Substitutions in a minibinder directed at a DUF1456 domain-containing protein

The target was a DUF1456 domain-containing protein from a Campylobacterales bacterium.

Target sequence: MKNNEVIKKIIEAIDIDLDSVVEIYKLVDYNIKLDTLQRWFLSPNDDNFLLCSYEDLGNFLDAFIIFKRGASKDTKRSDEPIALTNNLILKKLRVALNLKEPEIEIIFALGEVSLTKQQLSSLFRKEGHKNFKECSDDILISFLDGLGEFYYTSGDSKIS

Starting sequence of the 92-residue minibinder: SEFTPEERRQGFRYLLRFAARPGREISEAAEQFLLDLINQGNDPEFNRQAAELLEEAARRNPNARPAVERLLRKLAERDPDFAPVAERFRAQ

Folding the sequences together gives this model.
């Protein structure tokens, strides 16, 4: 259920239609139907509601990196099961959107969250680092809300 | 973090265009971020653009006026050329 909200907010922030999402998924050979995407957006009380899995969300983020940055030898499809943490979601979005630290600070401020430089840095450290801090669901959602405002007010081009 | 002059201007533009929308308020987090940008330097070009954006946000959205007044006062403390702007705004 959280992953449905997360992918919905990402799609809305970058303002792409669901047909484009299907094409993005093809970049990592992940076959997903338009009907499945539409069912992620239904009310959780709808009989046709589908949960967006961590695999679905992770493959989207990896495909989105390729879509925005191009296919490169440094971008590998992984067959390893990976727990997709909120920190990893942030890291993948930073890569895909080529966000520099000042832009990340602006996005969080637009999402109405005040983070110190140390707090922000801690969210992007590798898990296991002594200064690593786990990103809460609330912090992730605030970032995604700010991301929507960032693209709306910046005048940046929509993703084609 | 240290912002370049262009990044400081971008930060002001993003936050104040958001605040200028009807019914919006400048949150405590957003106000503190804007204050930090003011405090990072005393560049005349940035100060002029910041004052213009602050006044425009308050003109378009009355809910933003209290935060704009506070930010203009802080700007005037750092750049006395803006003391007349801050006083004129307060008197309105």
């Amino acid at each position: 259920m959280k992953n449905n909200e997360v992918i919905k907010k990402i799609i809305e922030a970058i303002d792409i239609d669901l047909d484009s999402v299907v094409e993005i998924y093809k970049l990592v050979d992940y076959n997903i139907k338009l009907d499945t995407l539409q069912r992620w957006f239904l009310s959780p009380n709808d009989d046709n509601f589908l949960l967006c899995s961590y695999e679905d969300l992770g493959n989207f983020l990896d495909a989105f990196i390729i879509f925005k940055r191009g296919a490169s030898k440094d971008t590998k499809r992984s067959d390893e099961p990976i727990a997709l943490t909120n920190n990893l979601i942030l890291k993948k979005l930073r890569v895909a959107l080529n966000l520099k630290e000042p832009e990340i600070e602006i996005i969080f401020a637009l999402g109405e969250v005040s983070l110190t430089k140390q707090q922000l840095s801690s969210l992007f450290r590798k898990e296991g680092h002594k200064n690593f801090k786990e990103c809460s669901d609330d912090i992730l959602i605030s970032f995604l809300d700010g991301l929507g405002e960032f693209y709306y007010t910046s005048g940046d081009s929509k993703i084609s | 973090s240290e912002f370049t002059p262009e990044e400081r201007r971008q930060g002001f533009r993003y936050l104040l265009r958001f605040a200028a929308r009807p019914g919006r308020e400048i949150s405590e987090a957003a106000e503190q971020f804007l204050l930090d940008l003011i405090n990072q330097g005393n560049d005349p070009e940035f100060n002029r653009q910041a004052a213009e954006l602050l006044e425009e946000a308050a003109r378009r959205n009355p809910n933003a006026r209290p935060a704009v007044e506070r930010l203009l006062r802080k700007l005037a403390e750092r750049d006395p050329d803006f003391a007349p702007v801050a006083e004129r705004f307060r008197a309105q």

All structures and changes in binding described here were computational predictions, and none was checked by experiment.

The first trial changed Gln10 to Leu in the binder's first helix, and by the model the variant was far more likely to bind than the starting design. Glutamine had made no consistent contact, whereas leucine rested against target Ile106. Covering that hydrophobic side chain with another probably accounted for the gain, although binder Arg17 also acquired a hydrogen bond to the backbone of target Tyr152. This variant became the baseline, the design on which further substitutions were made and judged.

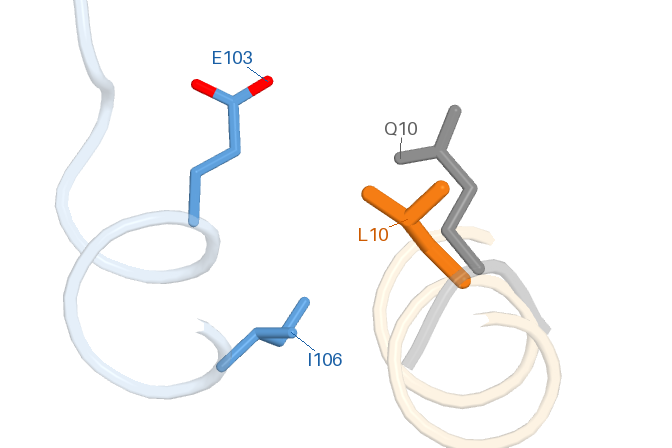
Binder Gln10 to Leu near target Glu103 and Ile106, with the old side chain in gray, the new one in orange and target residues in blue. The close-ups each come from a single predicted structure, whose polar contacts are dashed; the discussion ignores those that don't recur across predictions.

The second trial combined Tyr14 to Lys in the first helix, Glu25 to Gln in the following loop and Ala29 to Pro in the second helix. Binding became far more likely in the model, and all three entered the baseline. Lysine preserved the tyrosine's packing against target Ile106, Leu110 and Phe150 and added a hydrogen bond to the Phe150 backbone. Its long hydrocarbon stem and polar tip may suit such a site. Binder position 25 stayed free of stable contact, Pro29 met target Glu112, Val113 and Ser114 as alanine had, and binder Arg24 lost its salt bridge to target Glu149. No substitution could be credited individually.

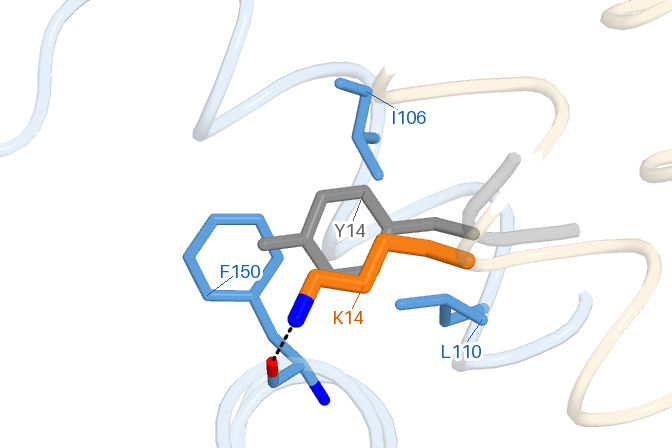
Binder Tyr14 to Lys, with target Ile106, Leu110 and Phe150.

In the third trial, Arg17 to Tyr in the first helix and Phe33 to Trp in the second made the binder far less likely to bind, by the model, and were discarded. No reliable bound arrangement emerged, so only the former contacts offered clues. Arginine had bonded to the backbone of target Tyr152, and phenylalanine had lain against target Glu105, Ile106 and Ala109. Loss of that bond, crowding by the larger indole ring, or both may have been responsible.

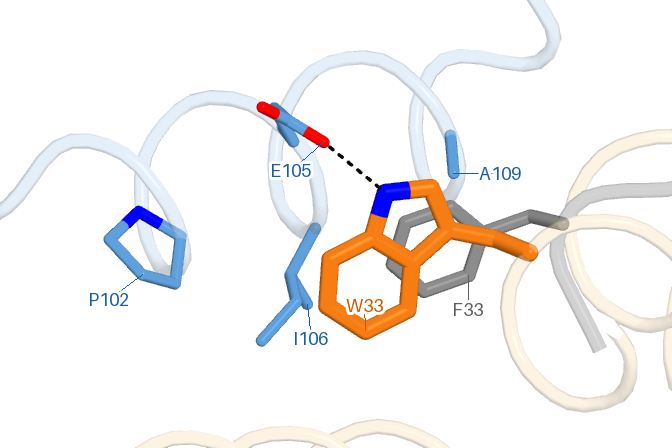
Binder Phe33 to Trp, with target Pro102, Glu105, Ile106 and Ala109.

The fourth trial paired Glu7 to Asp in the first helix with Ala30 to Val in the second. The model judged this variant more likely to bind, and it became the baseline. Asp7 kept the contact with target Pro102, while Val30 brushed target Glu112 as well as Ala109. Elsewhere, binder Phe18 gained packing and binder Ser27 a hydrogen bond, both with target Glu112, while binder Lys14 left target Ile106. The benefit may therefore have come from a small adjustment in how the binder sat.

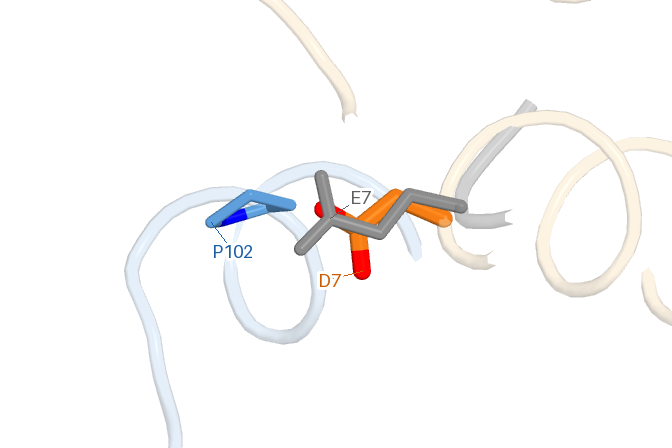
Binder Glu7 to Asp beside target Pro102.

The fifth trial changed only Pro29 to Met, which left the design less likely to bind by the model's estimate. Proline had fitted against target Glu112, Val113 and Ser114, and methionine exchanged the Val113 contact for one with target Ala109. Farther away, binder Leu10 parted from target Ile106, and binder Arg17 lost its hydrogen bond and packing with target Tyr152. A long side chain beside this target loop apparently disturbed the fit of the first helix. Proline was retained.

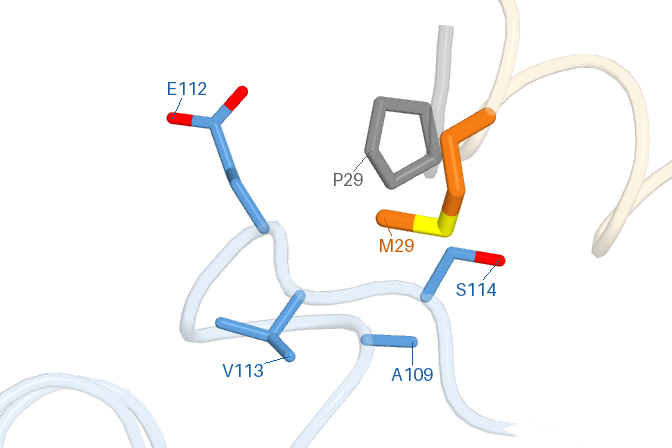
Binder Pro29 to Met, with target Ala109, Glu112, Val113 and Ser114.

Leu10 to Ala, Arg17 to Gln and Gln25 to Glu made up the sixth trial. By the model, binding was far less likely, and the baseline stood. Alanine lacked the leucine's contacts with target Ile106 and Phe150, Gln17 did not hold target Tyr152, and position 25 lost a glancing contact with target Glu112. Binder Lys14 picked up a hydrogen bond to the Tyr152 backbone, but this seemingly could not offset the shortening of two interface side chains.

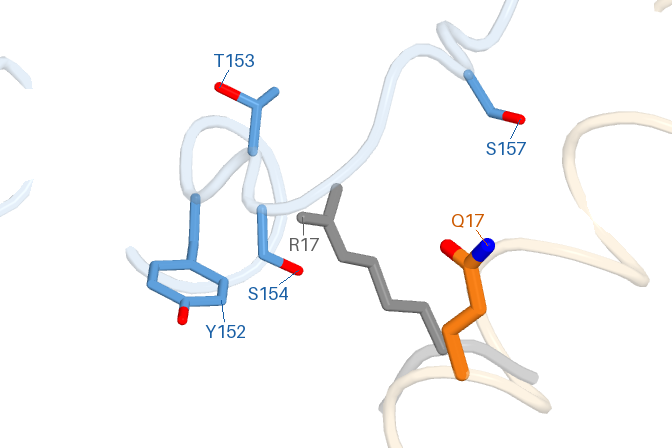
Binder Arg17 to Gln, with target Tyr152, Thr153, Ser154 and Ser157.

The seventh trial introduced Lys14 to Phe, Phe18 to Leu and, in the loop, Ser27 to Pro. The model found the variant far less likely to bind and could not place it with confidence, so it was dropped. Neither phenylalanine nor proline has a side chain able to form hydrogen bonds like those from Lys14 to target Phe150 and from Ser27 to target Glu112. Leucine might also have covered target Leu110, Glu112 and Glu149 less fully than the Phe18 ring had.

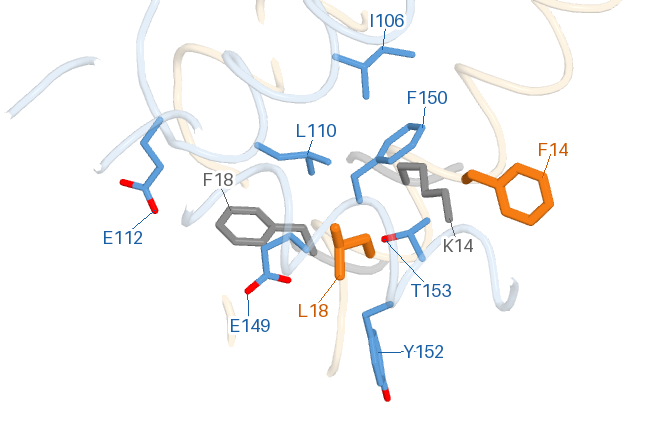
Binder Phe18 to Leu and Lys14 to Phe, with target Ile106, Leu110, Glu112, Glu149, Phe150, Tyr152 and Thr153.

With Leu10 to Tyr, Arg17 to Leu and Phe33 to Leu, the eighth trial gave a design modelled as far less likely to bind, and it was set aside. Tyr10 packed against target Phe150 and bonded to its backbone but gave up Ile106. Leu17 lost target Tyr152, and Leu33 no longer reached target Glu105. Binder Lys14 and Leu15 also shed packing, while binder Asp7 moved from target Pro102 toward Glu103, where the like charges would be expected to repel.

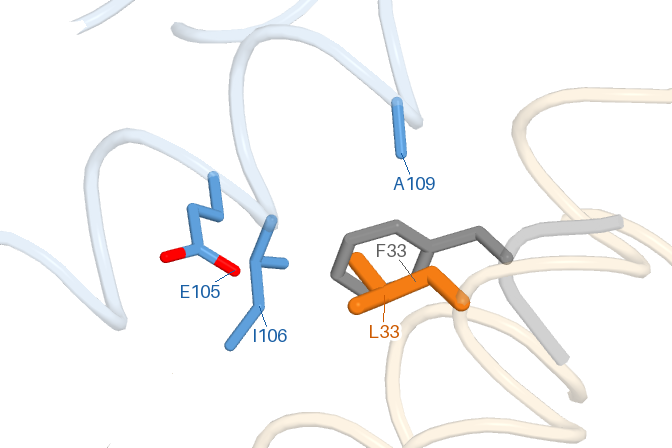
Binder Phe33 to Leu, with target Glu105, Ile106 and Ala109.

The ninth trial joined Ser1 to Gln, at the binder's amino terminus, with Pro29 to Ala. Binding was about as likely as before in the model, and the baseline was kept. The serine's hydrogen bond to target Glu101 gave way to faint contacts with Glu101 and Pro102, while binder Arg17 and Leu53 gained packing against target Ile159. Alanine touched the same target loop residues as proline, suggesting that either compact side chain could serve.

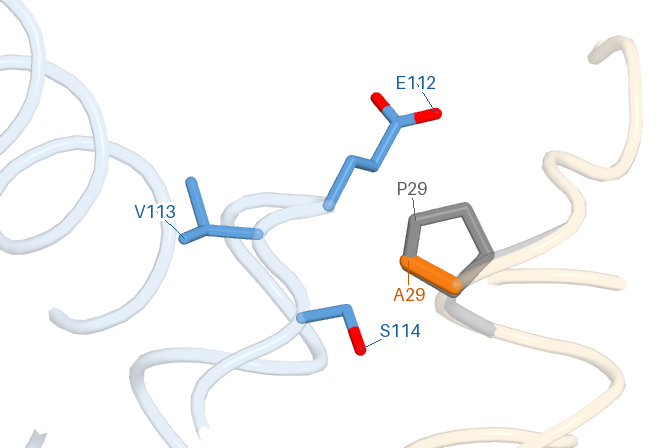
Binder Pro29 to Ala, with target Glu112, Val113 and Ser114.

In the tenth trial, Ser1 to Gln was accompanied by Leu10 to Ile and Arg17 to Gln. The result was less likely to bind, by the model, and was not adopted. Gln1 hydrogen-bonded to the backbone of target Glu101, but neither Ile10 nor Gln17 kept a stable contact. Isoleucine is about as hydrophobic as leucine but branches nearer the backbone, so reaching target Ile106 and Phe150 may have depended on shape too.

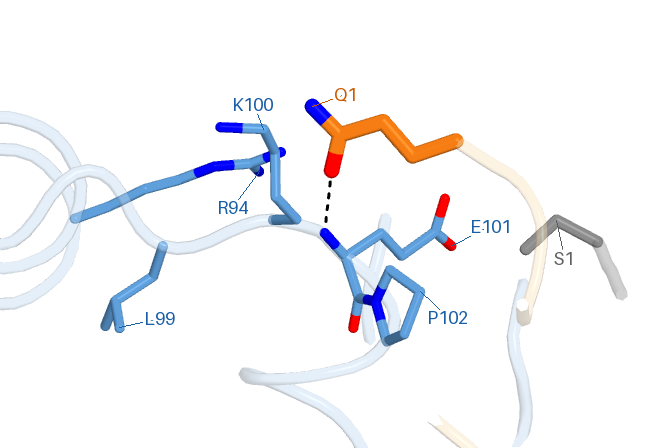
Binder Ser1 to Gln, with the old binder laid onto the new pose, near target Arg94, Leu99, Lys100, Glu101 and Pro102.

The eleventh trial comprised Phe3 to Leu near the amino terminus, Arg17 to Lys and Ser27 to Pro. Together they made binding far less likely according to the model, and none was kept. Lysine preserved the arginine's interactions with target Tyr152, which pointed toward the other substitutions. Leu3 retained target Pro102 but lost Glu105 and Ile106, and Pro27 replaced the hydrogen bond to target Glu112 with simple packing. Binder Leu10 also lost target Ile106 and Phe150, and binder Lys14 lost target Leu110.

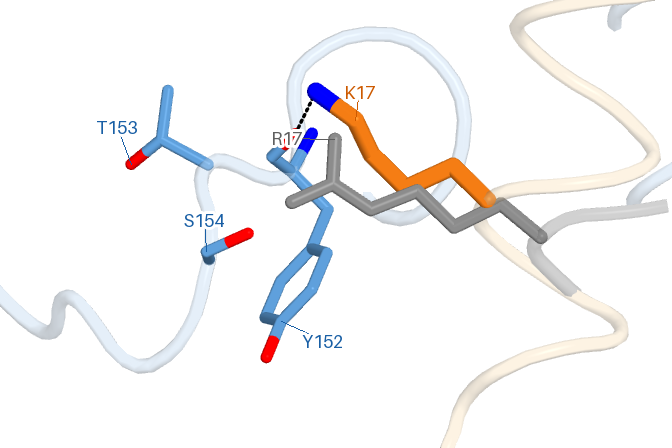
Binder Arg17 to Lys, with target Tyr152, Thr153 and Ser154.

Gln25 to His and Phe33 to Tyr followed in the twelfth trial. The model rated the variant far less likely to bind, leaving the baseline in place. His25 lost only a marginal contact with target Glu112, and Tyr33 kept the phenylalanine's partners, so the local contacts explained little. The added hydroxyl may have shifted the binder, whose Phe3, Lys14 and Arg17 stopped packing against target Ile106, Leu110 and Tyr152, respectively.

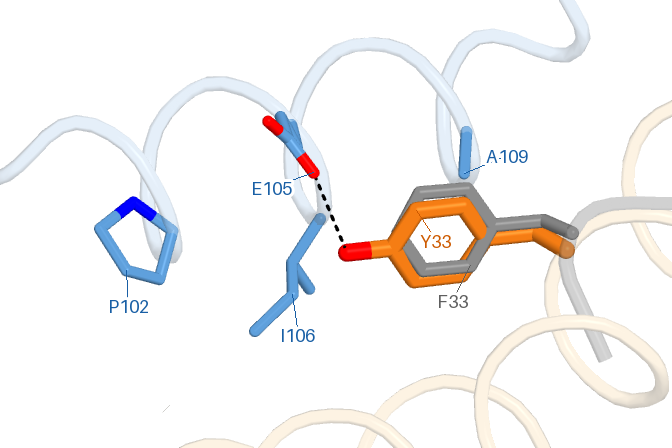
Binder Phe33 to Tyr, with target Pro102, Glu105, Ile106 and Ala109.

The thirteenth trial, Arg17 to Leu with Arg24 to Asn in the loop, yielded a design less likely to bind by the model, and both arginines were retained. Leucine, whose side chain cannot donate a hydrogen bond, lost both the bond and the packing with target Tyr152. Arg24 had only grazed target Glu149, a contact that asparagine lacked, so position 17 seemed the likelier cause.

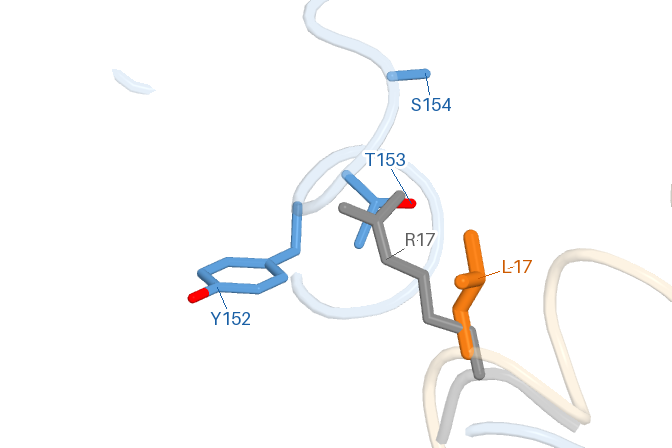
Binder Arg17 to Leu, with target Tyr152, Thr153 and Ser154.

After Lys14 to Ala and Ser27 to Asp in the fourteenth trial, binding was predicted to be far less likely, and the pair was rejected. No dependable complex was obtained. Alanine was presumably too short to reproduce the lysine's contacts with target Leu110 and Phe150, and aspartate would have put a negative charge beside target Glu112, where serine had offered a hydrogen bond.

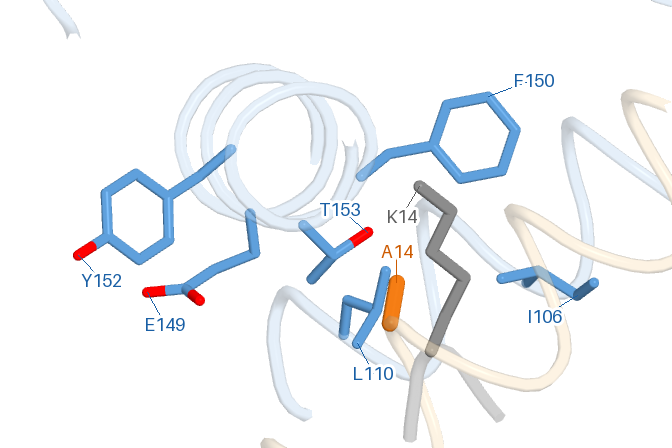
Binder Lys14 to Ala, with target Ile106, Leu110, Glu149, Phe150, Tyr152 and Thr153.

The fifteenth trial changed Phe3 to Val and, in the first helix, Leu15 to Tyr. By the model, this design was far less likely to bind than the baseline, which was retained. Its position on the target was uncertain. Valine may have been too small to span target Pro102, Glu105 and Ile106, and tyrosine too bulky for the leucine's place against target Ala109 and Leu110.

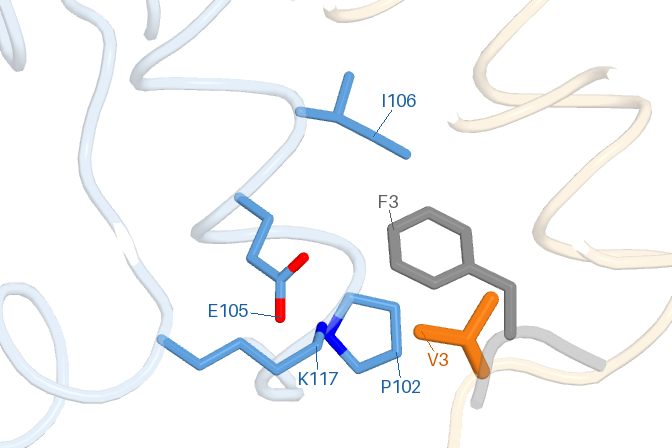
Binder Phe3 to Val, with the variant laid onto the earlier design's pose, near target Pro102, Glu105, Ile106 and Lys117.

The sixteenth trial brought together Phe3 to Tyr and Lys14 to Leu. The model made binding far less likely, and neither was carried forward. Tyr3 packed against and hydrogen-bonded to target Glu105 but left Pro102 and Ile106. Leu14 still touched target Phe150, without the backbone hydrogen bond or the Leu110 contact. The new polar interaction appeared to be poor compensation for these losses.

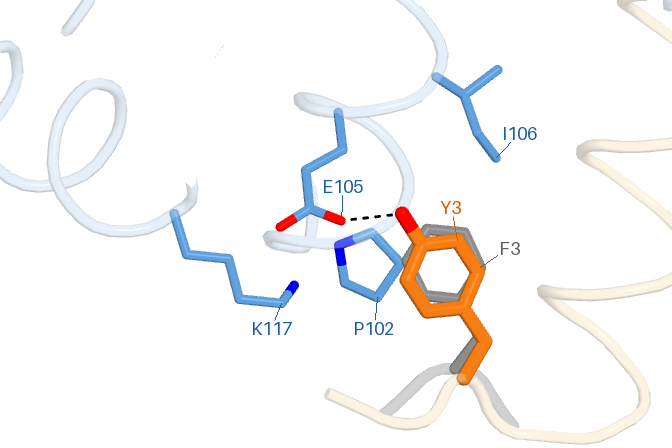
Binder Phe3 to Tyr, with target Pro102, Glu105, Ile106 and Lys117.

The seventeenth trial made a single loop substitution, Arg21 to Val, and the variant was about as likely to bind as the baseline, by the model. Arginine had formed a salt bridge with target Glu149 and leaned on target Tyr152, whereas valine made no lasting contact. The contacts did not explain this tolerance, although salt bridges exposed to water often contribute little. The baseline was unchanged.

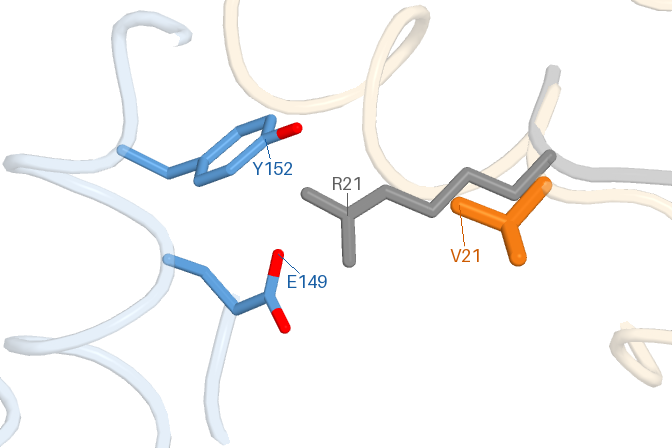
Binder Arg21 to Val, with target Glu149 and Tyr152.

The best design overall came from the fourth trial. It carried Glu7 to Asp, Gln10 to Leu, Tyr14 to Lys, Glu25 to Gln, Ala29 to Pro and Ala30 to Val. By the model, it was far more likely to bind than the starting design, and its interface was predicted with confidence.

Final sequence: SEFTPEDRRLGFRKLLRFAARPGRQISEPVEQFLLDLINQGNDPEFNRQAAELLEEAARRNPNARPAVERLLRKLAERDPDFAPVAERFRAQ

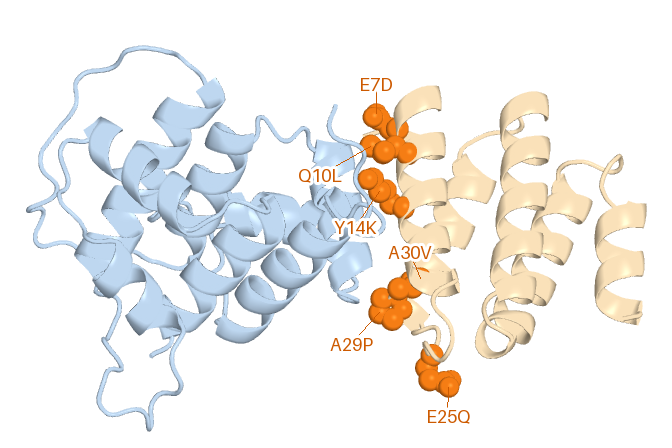
The whole final complex, with the target in pale blue, the binder in pale orange and side chains that differ from the start as orange spheres.

Taken together, the predictions favored a binder that covered the target's hydrophobic Pro102, Ile106, Ala109, Leu110 and Phe150 with well-fitted nonpolar side chains. Binder Leu10 had the most direct support, while the evidence for Phe3, Leu15, Phe18 and Phe33 came from combined substitutions. Around this patch, the predictions favored hydrogen bond donors: Lys14 for the backbone of target Phe150, a long basic residue such as Arg17 for the backbone of target Tyr152, and Ser27 for target Glu112. Binder position 29 suited compact proline or alanine, and the Arg21 salt bridge appeared dispensable.

The clearest substitution to avoid in the binder was methionine at position 29. With less certainty about individual causes, the predictions also disfavored shrinking the interface phenylalanines or exchanging Phe3 or Phe33 for larger aromatics, reshaping Leu10 or Leu15, removing the donors at positions 14, 17 and 27, and placing an acidic side chain beside target Glu112.